Designing a nanobody against urease subunit gamma

The target is the gamma subunit of Proteus hauseri urease, the enzyme that hydrolyses urea. The site is a mostly helical surface that mixes hydrophobic side chains with charged ones, including several glutamates.

Target sequence: MELTPREKDKLLLFTAGLVAERRLAKGLKLNYPESVALISCAIMEGAREGKTVAQLMSEGRAVLTAEQVMEGIPEMIKDIQVECTFPDGTKLVSIHDPIV

Starting nanobody sequence: QVQLQESGGGLVQAGGSLRLSCAASGRDSSLLTMGWYRQAPGKEREFVATIFLLGDTDYADSVKGRFTISRDNAKNTVYLQMNSLKPEDTAVYYCAASKRYKPIREYVNPSDLYWGQGTQVTVSS

Backbone model:
Amino acid sequence: MELTPREKDKLLLFTAGLVAERRLAKGLKLNYPESVALISCAIMEGAREGKTVAQLMSEGRAVLTAEQVMEGIPEMIKDIQVECTFPDGTKLVSIHDPIV
Amino acid sequence: QVQLQESGGGLVQAGGSLRLSCAASGRDSSLLTMGWYRQAPGKEREFVATIFLLGDTDYADSVKGRFTISRDNAKNTVYLQMNSLKPEDTAVYYCAASKRYKPIREYVNPSDLYWGQGTQVTVSS
């Protein structure tokens, strides 16, 4: 069985999210790709659970604090856009200023 | 508000097993971090185990290898399988949760977490 490019991208993102979660659990501060991956995974999981776009936009800003990431990361991440599968279809979720 | 309700406590003989459950309910019940603390009589509440949204876990040294934490994200429910129970495991077990990715072990201020009412586990010798 061969994965589509979109399926490969989702798998890579999910794998990066798992790595980020493990590092955060060990008390390490996250770098840029780790922060993006973890927030994106939290949003994708919420969408599969049936949360609305509005809920996810709010919750996406609550995933990580500035203390949990390396210096400068909050300012580097202005927007995260995540394509999510909802029970009623695929939609784009945009999170502005996700780390405050 | 998030409400946490524990169940599954009881009396068990040493060497036995129990499985605790904690269901989260209420508006905005998205819980990125869930876990368990316990409090024995006359002692301070202590960390037992935590599980994060994507399944990574952490355990207190005193329970590693005997306890297993798991979660069902669709049901907002966390479980604690307790095997090879010892009298020193006797305590009130509290479910704890956060809407943020926070290692529960690192919290020194319980007011930053949502807490359940607690369920009694008694291990007789």

Each chain is numbered sequentially, with no antibody scheme. In the starting design, CDR1 lies near target Lys51 and Glu59, CDR2 near target Glu21, and CDR3 near target Val63 and Gln68. However plausible they look, the structures and binding effects that follow are computed, not measured.

1. With Leu32Phe, Leu54His and Pro103Gln, the design scores far below the starting nanobody. Binder Leu54 had packed against target Gly17, Leu18, Glu21 and Cys41, and Leu32 against target Val63, while Pro103 had no steady partner. No reliable binding pose remains, perhaps because the rings fit poorly where leucines sat.

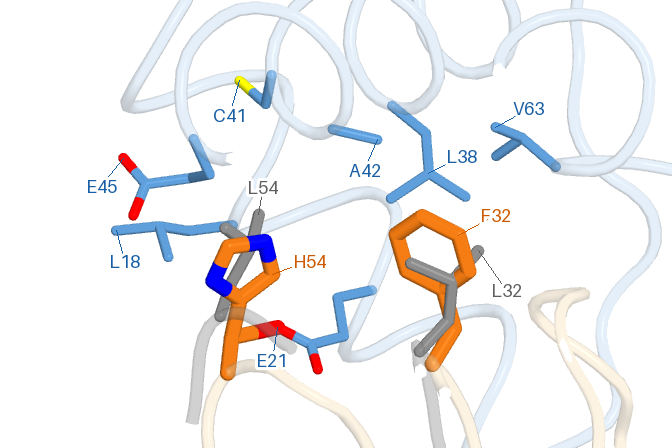
Leu54His and Leu32Phe, with old side chains gray and new ones orange, appear near target Leu18, Glu21, Cys41 and Val63 in blue. Only one of the repeated predictions is pictured each time, with dashes for its possible hydrogen bonds; the text goes by what most predictions agree on, which may be fewer bonds.

2. Ser30Asn, Phe52Tyr and Pro103Arg make the modelled interaction much stronger, and this becomes the working design. Arg103 hydrogen-bonds to the backbone of target Ala25 and lies along target residues 25 to 27. Tyr52 keeps the old ring's contacts, and Asn30 loses a hydrogen bond to target Glu59. Arginine, a long donor suited to exposed carbonyls at a helix end, is the likeliest contributor.

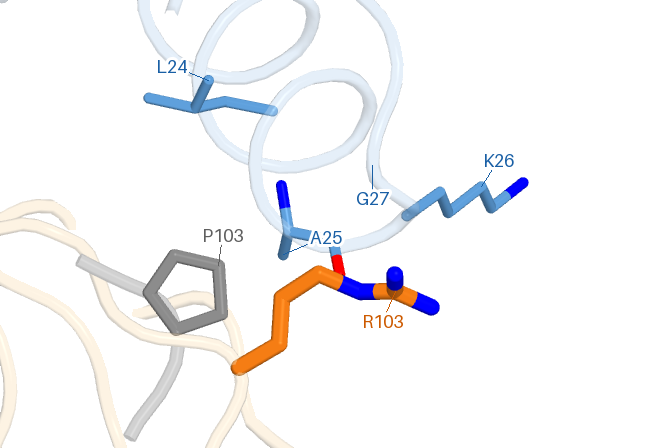
Pro103Arg is shown beside target Leu24, Ala25, Lys26 and Gly27.

3. The design carrying Tyr52Arg, Asp56Glu and Tyr101Met badly underperforms the working design in silico. Tyr52 had covered target Glu21 and Ala25, Asp56 had paired with target Arg22, and Tyr101 had hydrogen-bonded to target Glu21 amid hydrophobic neighbours. Removing both rings may be why the nanobody can no longer be placed with confidence.

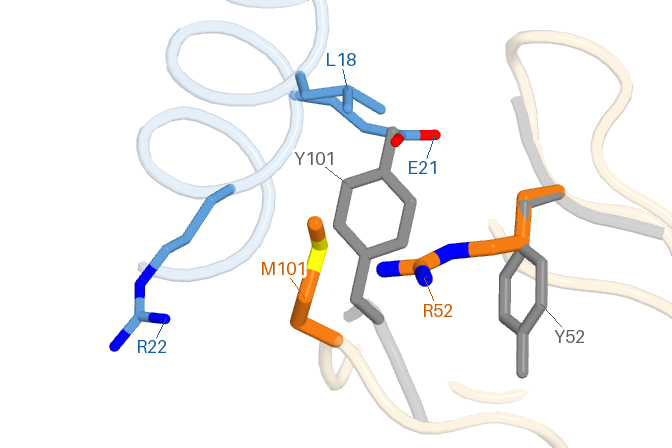
Tyr101Met and Tyr52Arg appear with target Leu18, Glu21 and Arg22, the old binder laid onto the new pose.

4. Asn30Ser, Asp56Val and Lys99His weaken the modelled interaction. Val56 keeps a backbone hydrogen bond to target Glu21 but gives up the salt bridge to target Arg22. Ser30 loses packing against target Glu59, and position 99 only grazes target Ala62 either way. The loss cannot be assigned to one substitution.

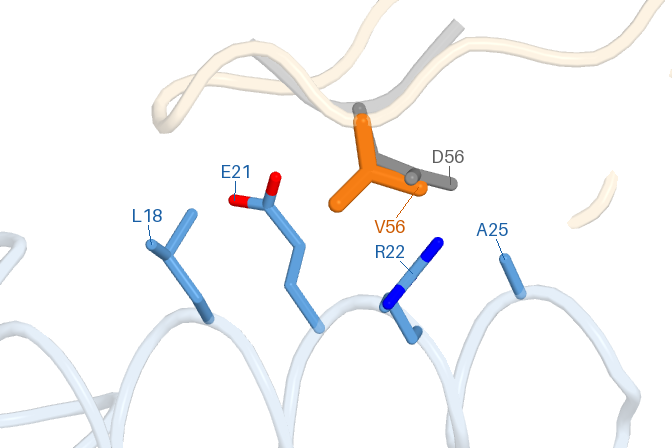
Asp56Val is shown near target Glu21 and Arg22.

5. Combining Leu31Phe, Lys102Leu and Ile104Leu outperforms the working design in silico, and all three are carried forward. Only Leu102 reaches the target, brushing its Gln68. Elsewhere, binder Asn30 switches its hydrogen bond from target Lys51 to Glu49, and binder Leu32 gains contact with target Ala42. The benefit may be indirect, through loop shape.

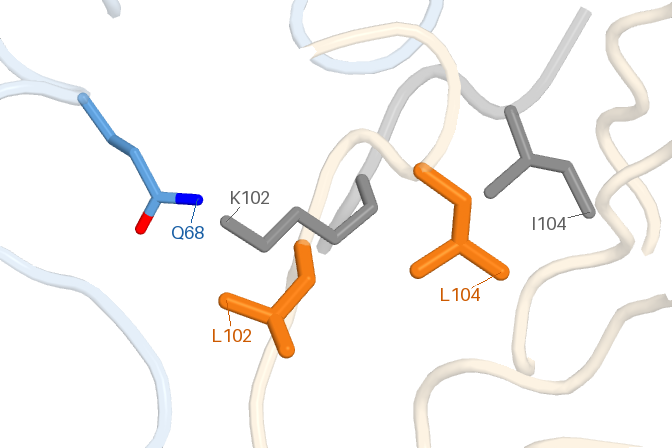
Lys102Leu and Ile104Leu are drawn with target Gln68.

6. Asn30Ser, Tyr52Phe and Asp56Val leave the modelled interaction essentially unchanged and are not kept. Phe52 covers target Glu21, Leu24 and Ala25 as tyrosine does, and Ser30 bonds to target Lys51 in place of Glu49. Val56 again lacks the salt bridge, so the decline in design 4 may reflect His99 or the different background.

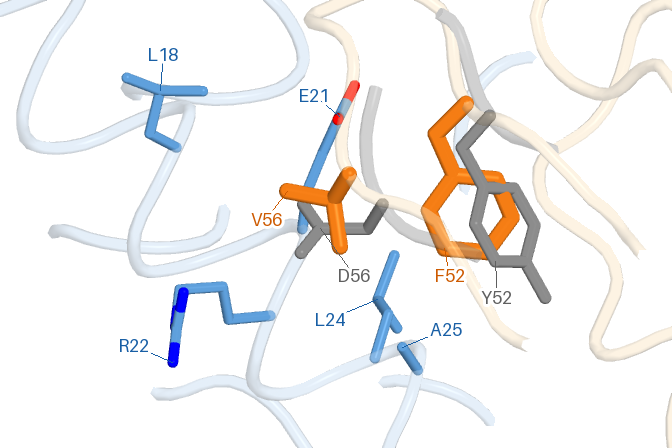
Asp56Val and Tyr52Phe appear near target Glu21, Arg22, Leu24 and Ala25.

7. With Asn30Trp, Asp56Met and Arg103Tyr, the modelled interaction gets much weaker. The pose shifts, with Trp30 leaving target Glu49 and spreading over target Ala42, Lys51, Glu59, Gly60 and Val63. Met56 loses the salt bridge. Tyr103 touches target Ala25 but lacks arginine's hydrogen bonds to the backbone of target Leu24 and Ala25, plausibly removing an anchor.

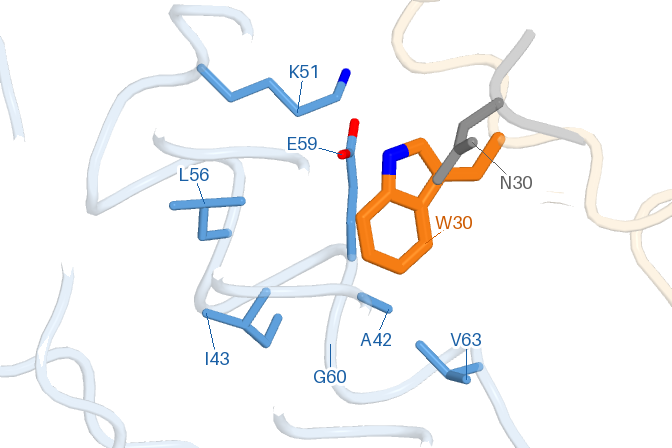
Asn30Trp appears with target Ala42, Lys51, Glu59 and Val63, the old binder laid onto the new pose.

8. Leu54Asn, Gly55Arg and Leu102Tyr together score far below the working design. Binder residues 54 and 55 had both offered backbone hydrogen bonds to target Glu21, and no dependable pose survives their replacement. Asparagine probably suits the hydrophobic patch at target Leu18 poorly, and arginine may distort a turn that glycine adopts easily.

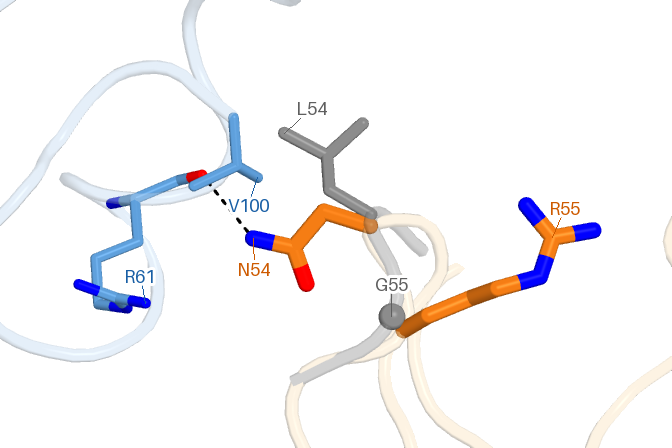
Leu54Asn and Gly55Arg appear with target Arg61 and Val100, the old binder laid onto the new pose.

9. The design with Leu54Tyr, Gly55Arg and Tyr101Trp underperforms by a wide margin in silico. Tyr101 had nestled among target Leu24, Leu38, Val63 and Leu64 while bonding to target Glu21. Larger rings at binder positions 54 and 101 may overfill their sites, though the new pose is too uncertain to show this.

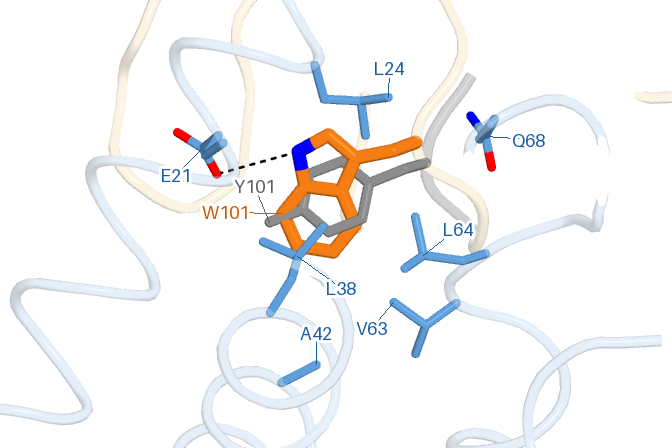
Tyr101Trp is shown among target Glu21, Leu24, Leu38, Val63 and Leu64.

10. Asp28Asn, Asp56Ser and Leu102Val score about level with the working design, which stays. Asn28 trades a salt bridge with target Lys51 for a hydrogen bond to target Gln55. Ser56 loses the salt bridge to target Arg22, but replaces a like charge beside target Glu21 with a hydrogen bond. These exchanges may roughly cancel.

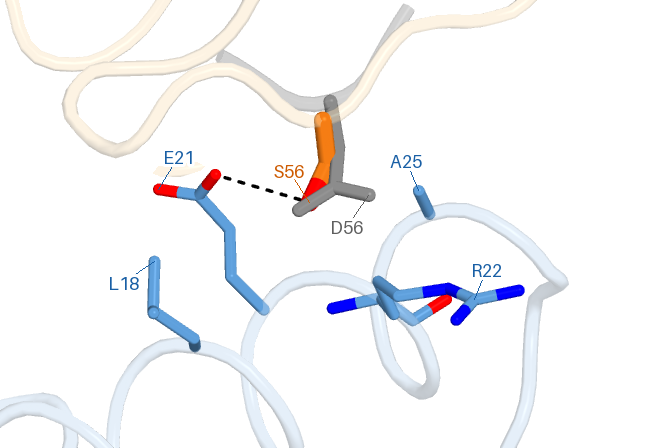
Asp56Ser is shown near target Glu21 and Arg22.

11. Under Asp28His, Leu53Tyr, Gly55Lys and Lys99Trp, the modelled interaction gets weaker. Binder positions 28 and 99 lose salt bridges to target Lys51 and Glu59, respectively. Tyr53 gains a hydrogen bond to target Glu49 but leaves target Ala42, while Lys55 preserves the backbone bond to target Glu21. The new contacts apparently fail to offset the combined losses.

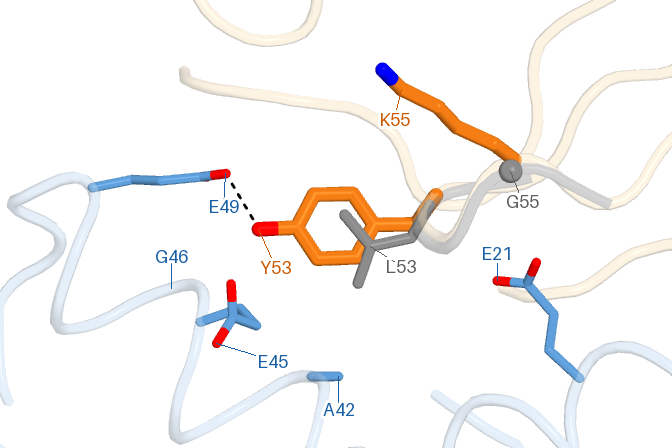
Leu53Tyr and Gly55Lys appear near target Glu21, Ala42, Glu45 and Glu49.

12. Leu32Val, Tyr52Arg and Arg100Lys yield a design that scores far below the working one. Leu32 had touched target Ala42 and Val63, and Arg100 had bonded to the backbone of target Ala62. As in design 3, Arg52 accompanies an unreliable pose, suggesting that the surface at target Leu24 and Ala25 prefers an aromatic ring.

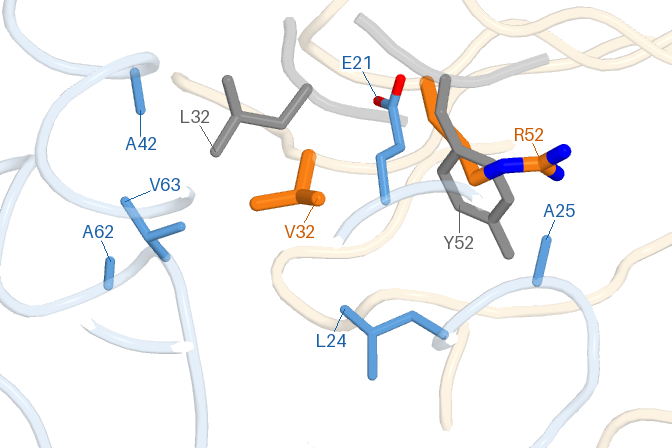
Tyr52Arg and Leu32Val are drawn with target Glu21, Leu24, Ala25, Ala42 and Val63.

13. Gly55Asn, Arg100Leu and Tyr101Phe greatly weaken the modelled interaction. Phenylalanine lacks the hydroxyl that tyrosine offers target Glu21, asparagine may strain the turn around that same glutamate, and leucine's side chain cannot hydrogen-bond to target Ala62. With no trustworthy pose, these explanations remain tentative.

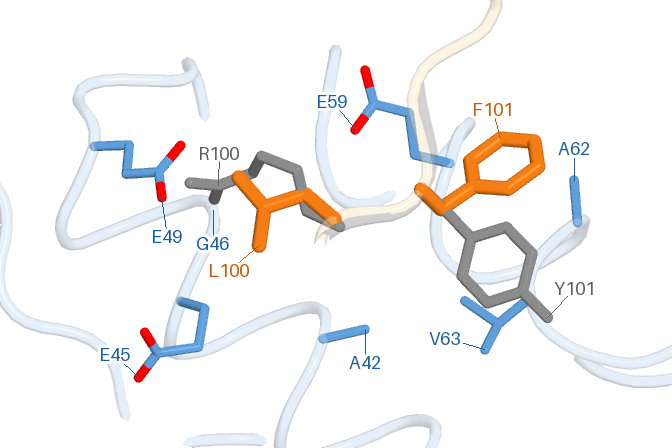
Tyr101Phe and Arg100Leu appear with target Glu45, Glu59, Ala62 and Val63, the old binder laid onto the new pose.

14. A design with Asn30Ser, Tyr52Phe and Ser98Ala roughly matches the working design in silico and is set aside. Ser30 keeps the hydrogen bond to target Glu49, and position 98 makes no steady contact. Phe52 again preserves the ring's packing, so the hydroxyl at this position looks dispensable.

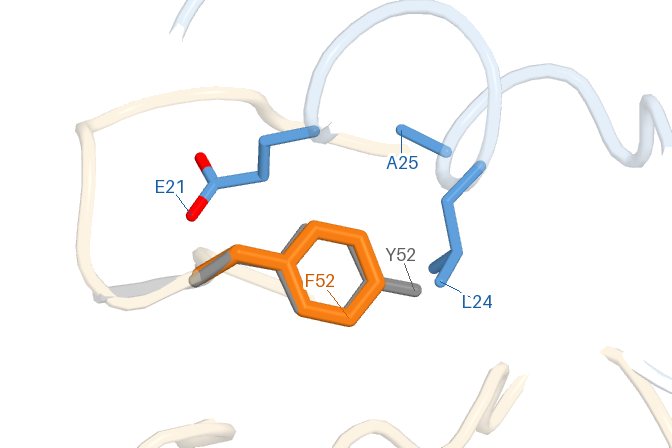
Tyr52Phe is shown against target Glu21, Leu24 and Ala25.

15. Asp56Ser, Leu104Phe and Pro110Ser make no clear difference to the modelled interaction, so the working design stands. Ser56 again hydrogen-bonds to target Glu21 at the price of the salt bridge. Binder positions 104 and 110 have no steady target contact before or after, which may explain their tolerance.

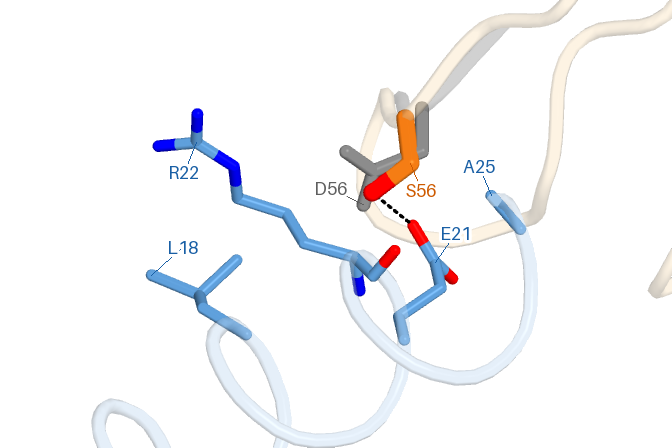
Asp56Ser is drawn with target Leu18, Glu21, Arg22 and Ala25.

16. With Asn30Trp, Asp56Ile and Arg100Trp, the design scores on a par with the working design and is not adopted. Trp30 rests on target Ala42, Gly46, Lys51 and Glu59, and Trp100 on target Ala62 and Thr65. Since Trp30 and a hydrophobic residue 56 are tolerated here, Arg103Tyr becomes the main suspect in design 7.

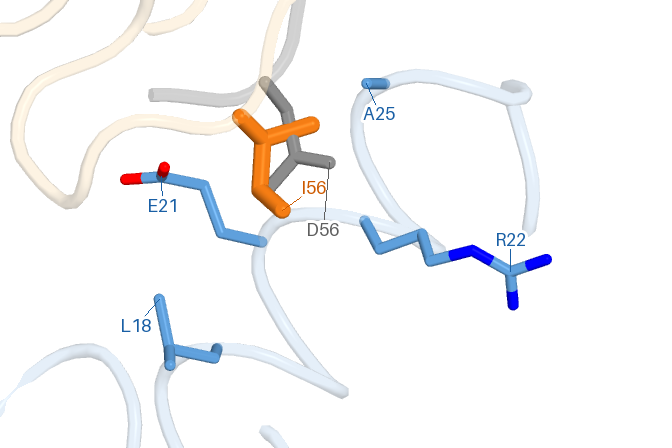
Asp56Ile is shown near target Glu21 and Arg22.

17. After Asp56Val, Lys99Asn and Val108Pro, the modelled interaction holds steady and the working design is retained. Salt bridges to target Arg22 and Glu59 both disappear, while binder Asp28 gains packing against target Lys51 and Gln55. Neither lost bridge seems essential, perhaps because water competes for surface charges.

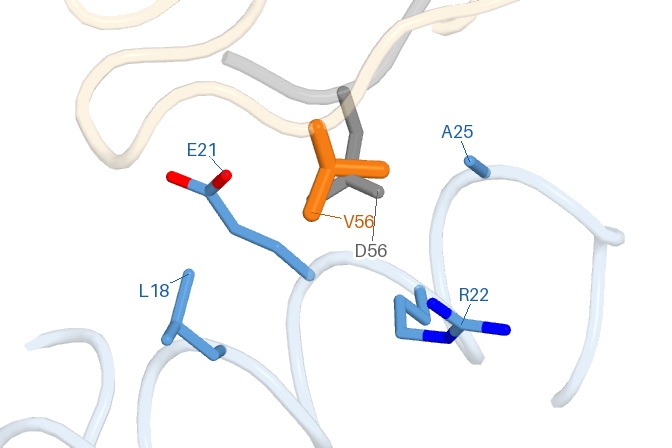
Asp56Val is drawn with target Leu18, Glu21, Arg22 and Ala25.

18. Asp28Gln, Tyr101Met and Leu102Ser together underperform in silico. Met101 keeps the backbone bonds to target Val63 and Gln68 and most of tyrosine's packing, but loses the hydrogen bond to target Glu21. Gln28 gives up its predecessor's salt bridge, and Ser102 still only skims target Gln68. Because design 10 tolerates changes at binder positions 28 and 102, Tyr101Met is the probable cause.

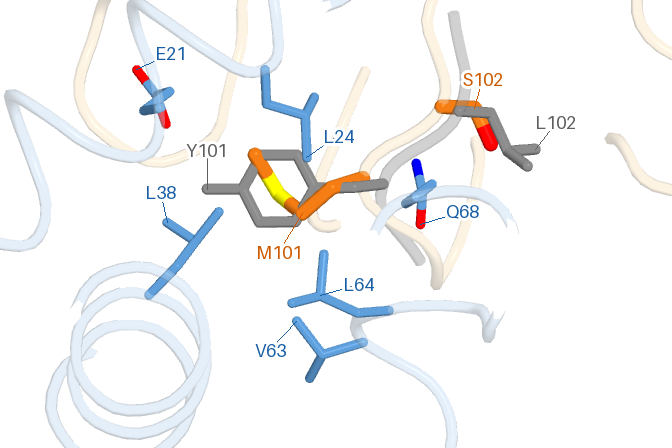
Tyr101Met and Leu102Ser appear among target Glu21, Leu24, Leu38, Val63 and Gln68.

19. Ser29Thr, Leu32Ile, Asp56Ser and Leu102Val score slightly above the working design and are kept. Ser56 hydrogen-bonds to target Glu21, Ile32 holds target Val63 but leaves Ala42, and binder Leu54 regains target Cys41. Thr29 and Val102 make little or no contact. Ser56 and Val102 also occur in the neutral design 10, so the contacts do not pinpoint the source of this small gain.

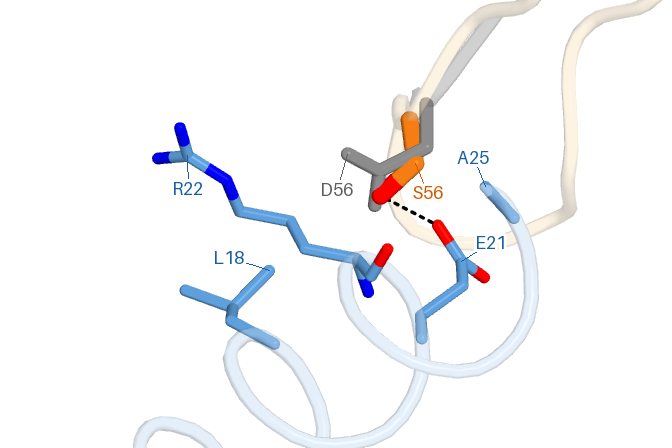
Asp56Ser is shown beside target Leu18, Glu21, Arg22 and Ala25.

Design 19 is the best overall and scores far above the starting nanobody. It accumulates Ser29Thr, Ser30Asn, Leu31Phe, Leu32Ile, Phe52Tyr, Asp56Ser, Lys102Val, Pro103Arg and Ile104Leu, and its interface is predicted with confidence.

Final nanobody sequence: QVQLQESGGGLVQAGGSLRLSCAASGRDTNFITMGWYRQAPGKEREFVATIYLLGSTDYADSVKGRFTISRDNAKNTVYLQMNSLKPEDTAVYYCAASKRYVRLREYVNPSDLYWGQGTQVTVSS

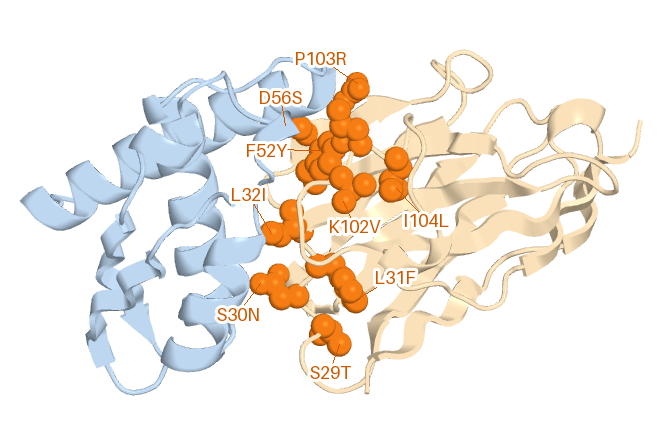
The final complex shows the target in pale blue and the binder in pale orange, with side chains that differ from the start as orange spheres.

The predictions favor a binder that surrounds target Glu21 with hydrogen bonds, from the backbone of binder residues 53 to 56 and from Tyr101, and covers the hydrophobic surface nearby. On the binder, they favor tyrosine or phenylalanine at 52, leucines at 53 and 54, glycine at 55, tyrosine at 101, and leucine or isoleucine at 32. Arginine at 103 appears to add an anchor on the backbone of target Leu24 and Ala25. Binder positions 30, 56 and 102 accept varied side chains, and individual salt bridges seem to matter little. Although no substitution is tested alone, the predictions argue against polar or aromatic residues at 54, arginine at 52, and replacing Gly55, Tyr101 or Arg103.